User: The target is rubrerythrin from Oscillospiraceae: MEQDLHSPNGYDYRQYDRVWQRVAPNLEPYPGIREAAVPAMAELPGQPQAQPVQNTPPSAALTAEEQLPGAQANPCCMGSAAMEMLEVIEGFIEEELADRRYYLAFAHQAPSWARQRLRDLAAAAGGRAKRLMAVYYLITGQCYQASINCERIFVSQWCSALRERYHVEACNGLNYLRAADGTTDPCLTRLLNQLGEESYRDADQLMALLERAL
The starting design is a 64-residue minibinder: MSEYMTRAELLERIIEFAKDNADNEDGQEQLEFIFDHFGIEPENREYLRELFKRLRKQWEELNQ

Co-folded model of the target and the binder:
Amino acid sequence: MEQDLHSPNGYDYRQYDRVWQRVAPNLEPYPGIREAAVPAMAELPGQPQAQPVQNTPPSAALTAEEQLPGAQANPCCMGSAAMEMLEVIEGFIEEELADRRYYLAFAHQAPSWARQRLRDLAAAAGGRAKRLMAVYYLITGQCYQASINCERIFVSQWCSALRERYHVEACNGLNYLRAADGTTDPCLTRLLNQLGEESYRDADQLMALLERAL
Amino acid sequence: MSEYMTRAELLERIIEFAKDNADNEDGQEQLEFIFDHFGIEPENREYLRELFKRLRKQWEELNQ
């Protein structure tokens, strides 16, 4: 049985849960999962905030309840709420990978004084793509398969290219913030807001380059 | 897929990610993001990396 080869020796979930208890005993995968485990998205009247959790379990291996508290009832988990955002996440990954390729080509043609700044922008776009691809893997269990793009990148004249890239980064920032408003997964919301803020900071860097070029 | 991950399921996903992706700088950077994302303390990251190395060796031996 394929499951037996993957589970009993290398993937015994009880061994993994003991590891997790050691490294992050009180952490839930997403904020609010433990609070929502009793009733779906509702707190009982008068119920206090969750009591302090012991650093280690008192005596026993994990129970089924500890392994799956509120799984079917919690819309904040990495499941259906995050799954609904997959097409949006895929679009952002492809945009950032395309932007990285553009900035590398742009840096190759740029004046020497601007070249490192454009390579830094390429690295920033790549970093955003990598974070999104990591989240894609956490949601799906699969590596994201990026589109193969062999097209030649055309870079406009220096100042026109800077203006175009400023607009791209500002639009990316807005799109990230709108996507953050469009999901109920709080960890995905936090990431998307961070990515939006980074895109706006990159737009500001492009405007600074343009001001020097003029 | 379930709306809810257990801690064991999440760790399994992270271990599988590390097995598939952590042989290069990009995968190591993504793993650091995952650790940051879930608030894993630096001292426990070294423990996890050693664990991932052992599990990768076991996986390779089972797939011979």
């Amino acid at each position: 049985m394929e499951q037996d080869l993957h589970s009993p020796n290398g993937y015994d979930y009880r061994q993994y849960d003991r590891v997790w208890q050691r490294v992050a005993p009180n952490l839930e995968p997403y904020p609010g999962i433990r609070e929502a485990a009793v009733p779906a998205m509702a707190e009982l009247p008068g119920q206090p905030q969750a009591q302090p959790v012991q650093n280690t379990p008192p005596s026993a291996a994990l129970t089924a309840e500890e392994q799956l508290p509120g799984a079917q009832a919690n819309p904040c988990c990495m499941g259906s709420a995050a799954m609904e955002m997959l097409e949006v996440i895929e679009g952002f990954i492809e945009e950032e990978l395309a932007d990285r390729r553009y900035y590398l080509a742009f840096a190759h043609q740029a004046p020497s004084w601007a070249r490192q700044r454009l390579r830094d922008l390429a690295a920033a776009a790549g970093g955003r793509a990598k974070r999104l691809m990591a989240v894609y893997y956490l949601i799906t269990g699969q590596c994201y398969q990026a589109s193969i793009n062999c097209e030649r990148i055309f870079v406009s004249q220096w100042c026109s290219a800077l203006r175009e890239r400023y607009h791209v980064e500002a639009c990316n920032g807005l799109n990230y913030l709108r996507a953050a408003d469009g999901t109920t997964d709080p960890c995905l919301t936090r990431l998307l807001n961070q990515l939006g803020e980074e895109s706006y900071r990159d737009a500001d860097q492009l405007m600074a380059l343009l001001e020097r070029a003029l | 897929m379930s709306e809810y991950m257990t801690r064991a399921e999440l760790l399994e996903r992270i271990i599988e990610f590390a097995k598939d992706n952590a042989d290069n700088e990009d995968g190591q950077e993504q793993l650091e993001f995952i650790f940051d994302h879930f608030g894993i303390e630096p001292e426990n990251r070294e423990y996890l990396r050693e664990l991932f190395k052992r599990l990768r060796k076991q996986w390779e031996e089972l797939n011979q």
How does it sit on the target?

Expert: Binder helix 2 lays F33 against target R131, A134, V135 and L191, while its D26 and E29 form salt bridges with target K130. Helix 1 meets target Y137 and, along with helix 3, the target's N-terminal region. The binder's opening loop reaches target I33, M78 and M83. All structures and outcomes here come from computation, and none from measurement.

User: What happens in the first trial, with Y4->F and F33->Y?

Expert: The pair is computed to be unfavorable, so the starting design remains the template, meaning the best design so far. Binder Y4, which touches target I33, L68 and A71, loses its hydroxyl, while position 33 gains one in mostly nonpolar surroundings. The variant has no reliable pose to show which matters.

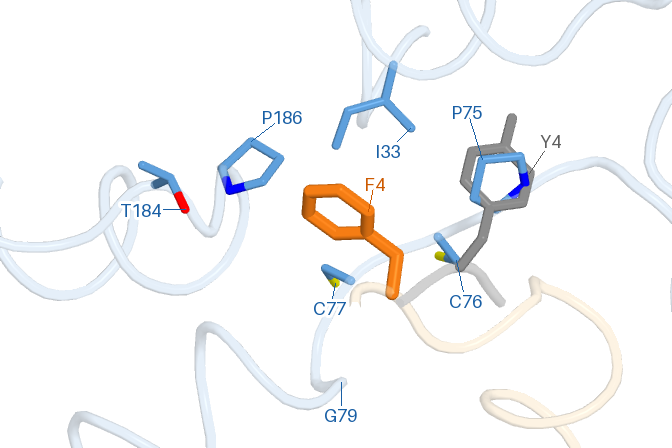
Y4->F, with the old side chain gray, the new one orange, and target residues including I33, P75 and C77 blue. Here and below, any dashes link polar atoms that lie close in one sampled model; a bond that most other predictions lack is treated as absent in the text.

User: And Y4->I with A8->Y?

Expert: These substitutions are computed to be strongly unfavorable. A branched side chain replaces the loop's ring, and a bulky ring replaces the small alanine beside target Y13. Either might fit poorly, but the new contacts are uncertain.

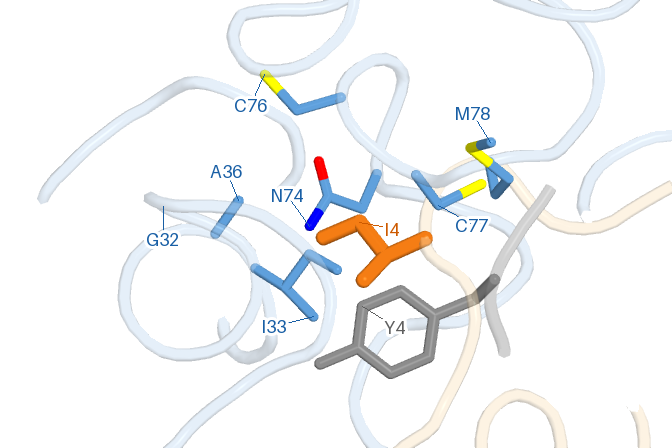
Y4->I laid onto the earlier pose, near target I33, N74 and M78.

User: What does E3->P do?

Expert: It is computed to be favorable and enters the template. Binder E3 only grazes target G79 and S80, whereas P3 makes backbone hydrogen bonds with target S80 and A81. The binder moves, its M5 bonding to the backbone of target C76, and its R7 and L10 meeting target N74 and C76. Proline may hold the loop in a shape suited to this pairing.

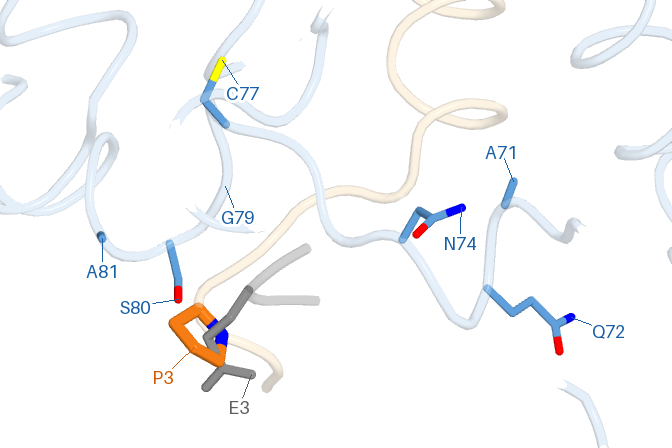
E3->P beside target G79, S80 and A81.

User: How does Y4->I fare alone?

Expert: By itself it is computed to be highly unfavorable. In the template, binder Y4 rests against target I33 and P75, and with isoleucine no dependable pose emerges. Nonpolar bulk alone seems a poor replacement for tyrosine.

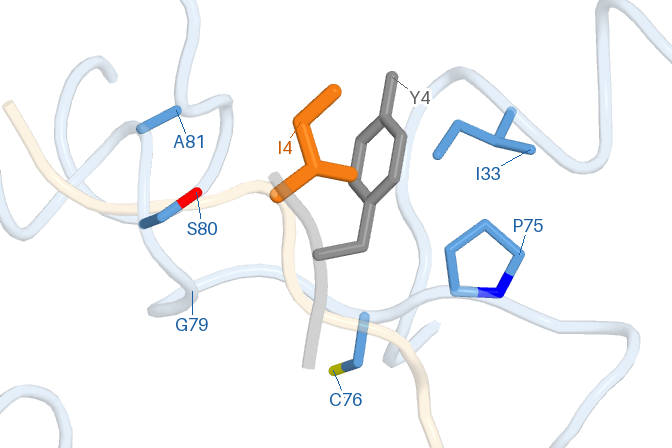
Y4->I overlaid on the earlier pose, with target I33 and P75.

User: What about P3->E with F33->W?

Expert: That trial is computed to be unfavorable. Binder position 3 gives up its backbone bonds to target S80 and A81, while W33 keeps the phenylalanine's neighbors. Binder E16 gains a hydrogen bond to target Y137, and binder F38 leaves target W20. The loosened loop may contribute, though neither substitution is isolated.

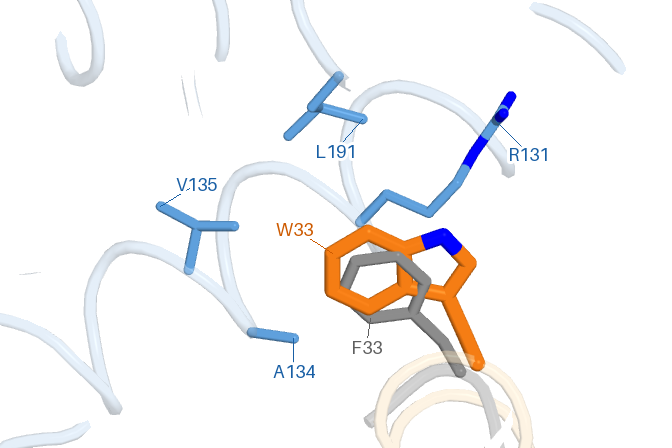
F33->W among target R131, A134, V135 and L191.

User: Suppose F17->M, D20->Y and E29->D come together?

Expert: They are computed to be very unfavorable, with no trustworthy pose. In the template, binder F17 and D20 hold target Y137 through packing and a hydrogen bond, and binder E29 pairs with target K130. Reshaping the first two and shortening the third could disturb both sites.

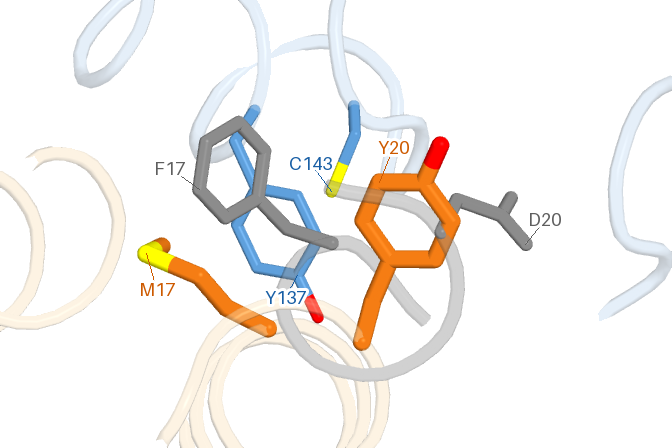
F17->M and D20->Y near target Y137 and C143.

User: And Y4->F, F17->L and Y47->E?

Expert: This set is computed to be strongly unfavorable. Binder Y4 loses its hydroxyl, position 17 loses the ring against target Y137, and a charge replaces the ring against target R22 and V23. Without a reliable pose, the cause stays open.

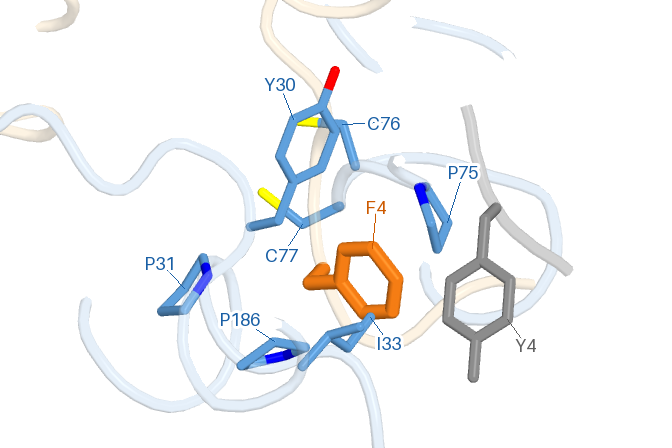
Y4->F laid onto the earlier pose, near target I33, P75 and P186.

User: What does F33->W do on its own?

Expert: On this template it is computed to be markedly unfavorable. Tryptophan touches the same target residues, R131, A134, V135 and L191, but the binder moves, and its M5 and L10 lose their contacts with target C76. The larger ring may be accommodated at the expense of that region.

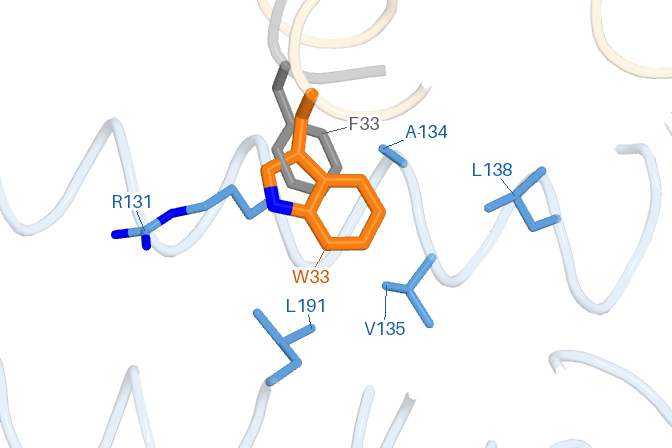
F33->W with target R131, A134, V135, L138 and L191.

User: How about D20->E, D26->N and F33->Y?

Expert: Together they are computed to be very unfavorable. They lengthen the acid bonded to target Y137, neutralize a partner of target K130, and add a hydroxyl to the ring facing target V135 and L191. Each is a plausible cost, but the binder's placement is too uncertain to tell.

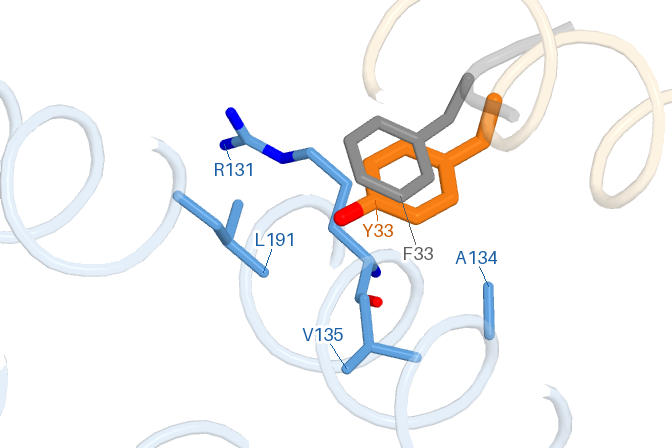
F33->Y overlaid on the earlier pose, among target R131, A134, V135 and L191.

User: What comes of Q30->E with H37->L?

Expert: The change is computed to be highly unfavorable. At binder position 30, a salt bridge to target K130 replaces a hydrogen bond to its backbone, and contact with target A134 goes. Glutamate lacks the amide that can donate such a bond. Binder L37 touches target V135 and C187 but loses the histidine's contacts with R190 and L191. The binder also shifts, shedding loop bonds to target S80, A81 and C76.

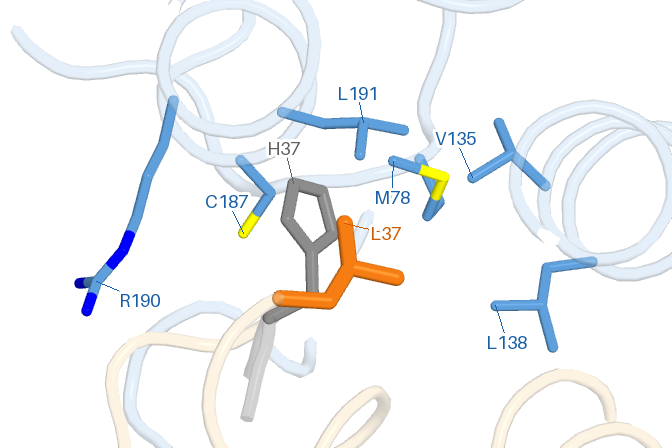
H37->L near target V135, C187, R190 and L191.

User: And F17->L with F33->N?

Expert: This pair is computed to be strongly unfavorable. It removes the binder's rings from target Y137 and from the patch around target V135. Small, polar asparagine probably covers that patch poorly, though no reliable pose supports the inference.

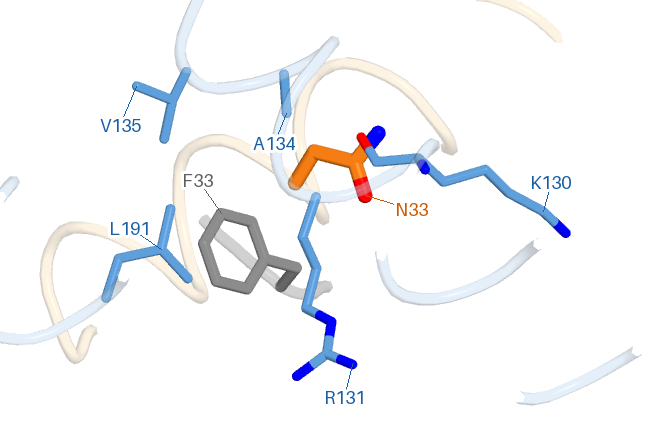
F33->N laid onto the earlier pose, with target A134, V135 and L191.

User: What about M5->R with H37->F?

Expert: The pair is computed to be strongly favorable, and both join the template. Like methionine, binder R5 lies against target M78, but it adds hydrogen bonds to the backbones of target M78 and I139, and its own backbone pairs with target C77 in place of C76. Arginine offers both a long nonpolar stem and a tip that donates hydrogen bonds.

Binder F37 loses the histidine's bond to target C187 yet stays against C187, R190 and L191, where a less polar ring may suit. As the binder resettles, its Y4 meets target C77 and its L11 leaves target Y16 and V19. Neither substitution can take sole credit.

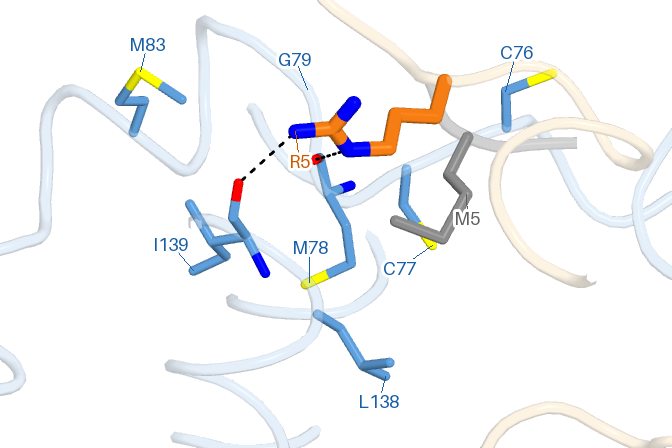
M5->R among target C76, C77, M78 and I139.

User: How do Y4->I and R54->K fare?

Expert: They are computed to be very unfavorable. Binder Y4 now lies against target C77 and P186 and hydrogen bonds to the backbone of target T184, whereas I4 reaches only target M78. The binder moves, and its M1 and S2 lose bonds to target S80. Position 54 makes no lasting contact either way, so suspicion falls on Y4->I, as its earlier solo trial also suggests.

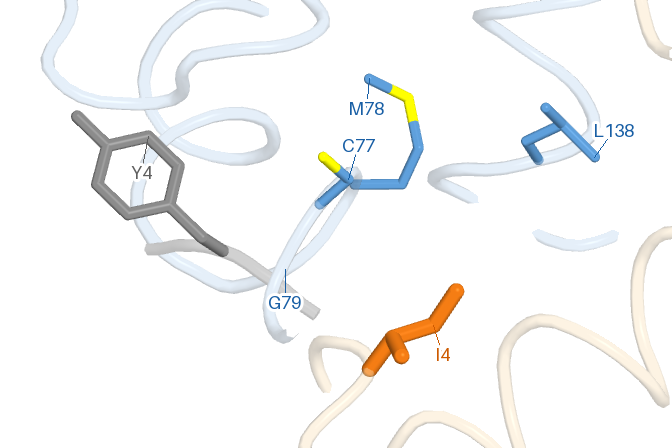
Y4->I near target C77 and M78, with the old binder laid onto the new pose.

User: What about D26->T and E29->Q?

Expert: This trial is computed to be highly unfavorable. Binder T26 still touches target K130 and Q29 hydrogen bonds to it, but both salt bridges vanish. In the altered pose, binder F38 also leaves target M78 and C187. The lysine appears to prefer charged partners.

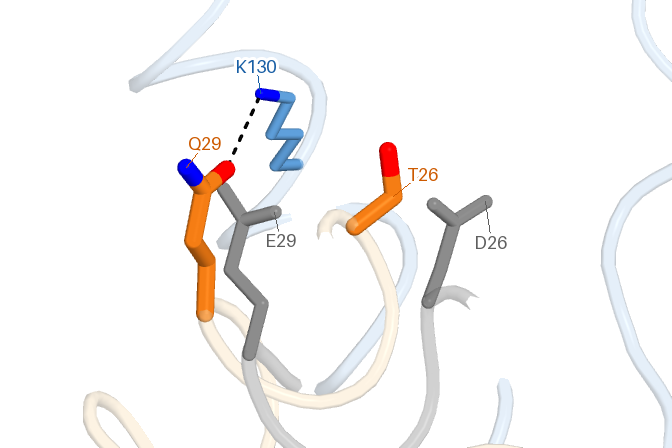
D26->T and E29->Q around target K130, with the old binder laid onto the new pose.

User: And P3->E alone?

Expert: The reversion is computed to be strongly unfavorable. Binder E3 keeps the backbone bond to target S80 but loses the one to A81. The binder repositions, and its M1 and E16 lose hydrogen bonds to target S80 and Y137. Proline seems to steady the loop in this template.

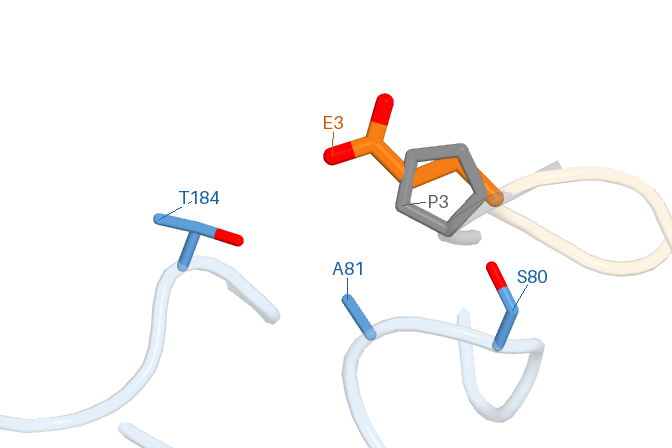
P3->E near target S80, A81 and T184, with the old binder laid onto the new pose.

User: What happens with P3->E, I15->E and F33->W?

Expert: The combination is computed to be favorable, and all three carry into the template. Here binder E3 keeps both backbone bonds to target S80 and A81, and W33 keeps the phenylalanine's neighbors. Binder position 15 has no persistent target contact before or after, and binder M1 loses a bond to target S80. The contacts do not explain the gain. Since P3->E and F33->W are each unfavorable alone in earlier trials, context appears to matter.

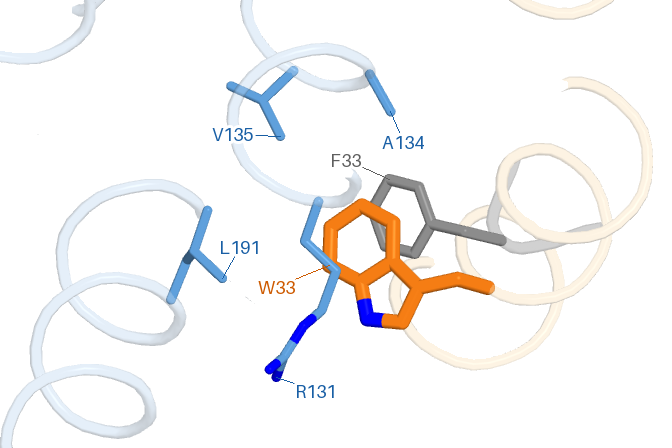
F33->W against target R131, A134, V135 and L191.

User: How about S2->P, Q30->M and W33->F?

Expert: These are computed to be very unfavorable. Binder positions 2 and 33 keep their contacts, while M30 adds contact with target M133 but loses glutamine's hydrogen bond to the backbone of target K130. With the binder displaced, its F17 leaves target A134 and its F38 leaves target M78. Both replacements tried for Q30 lose that bond, which suggests it matters, though neither is tested alone.

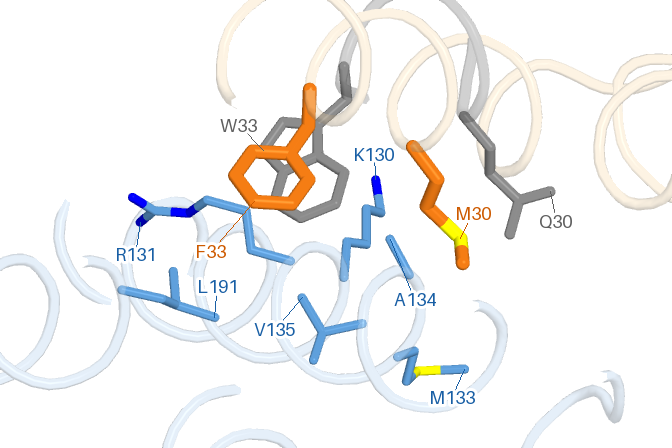
W33->F and Q30->M near target K130, M133 and A134, with the old binder laid onto the new pose.

User: Which design is best overall?

Expert: The one carrying M5->R, I15->E, F33->W and H37->F, which is computed to be far more favorable than the start and has a confidently predicted interface: MSEYRTRAELLERIEEFAKDNADNEDGQEQLEWIFDFFGIEPENREYLRELFKRLRKQWEELNQ

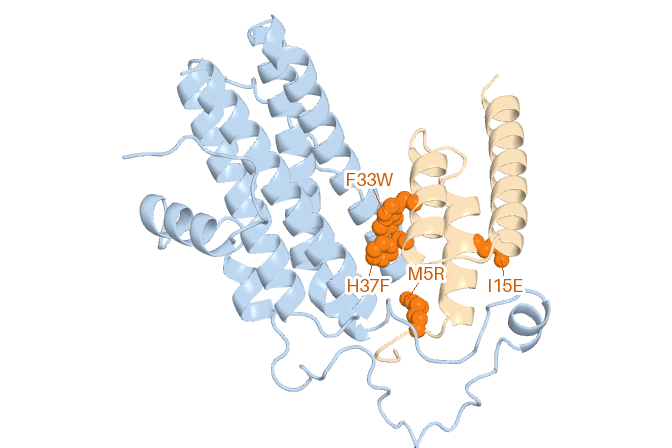
The whole final complex, with the target pale blue, the binder pale orange, and side chains that differ from the start as orange spheres.

User: What does this target want from a binder?

Expert: The predictions favor an opening loop that pairs backbone to backbone with target C76, C77, S80 and A81. Within it, they favor tyrosine at binder position 4, reaching target T184 and P186, and arginine at 5, bonding to target M78 and I139. That arginine's gain is shared with binder F37, a nonpolar ring against target C187, R190 and L191.

Along the helices, they favor phenylalanine or tryptophan at binder position 33 over target A134, V135 and L191, and binder F17 and D20 beside target Y137. Around target K130, they favor acids at binder positions 26 and 29 and glutamine at 30. Much of this rests on grouped substitutions.

They disfavor isoleucine at binder position 4, neutralizing both acids beside target K130, and combinations that remove the ring at binder position 17 or put tyrosine or asparagine at 33. Proline versus glutamate at 3, and phenylalanine versus tryptophan at 33, depend on the rest of the binder.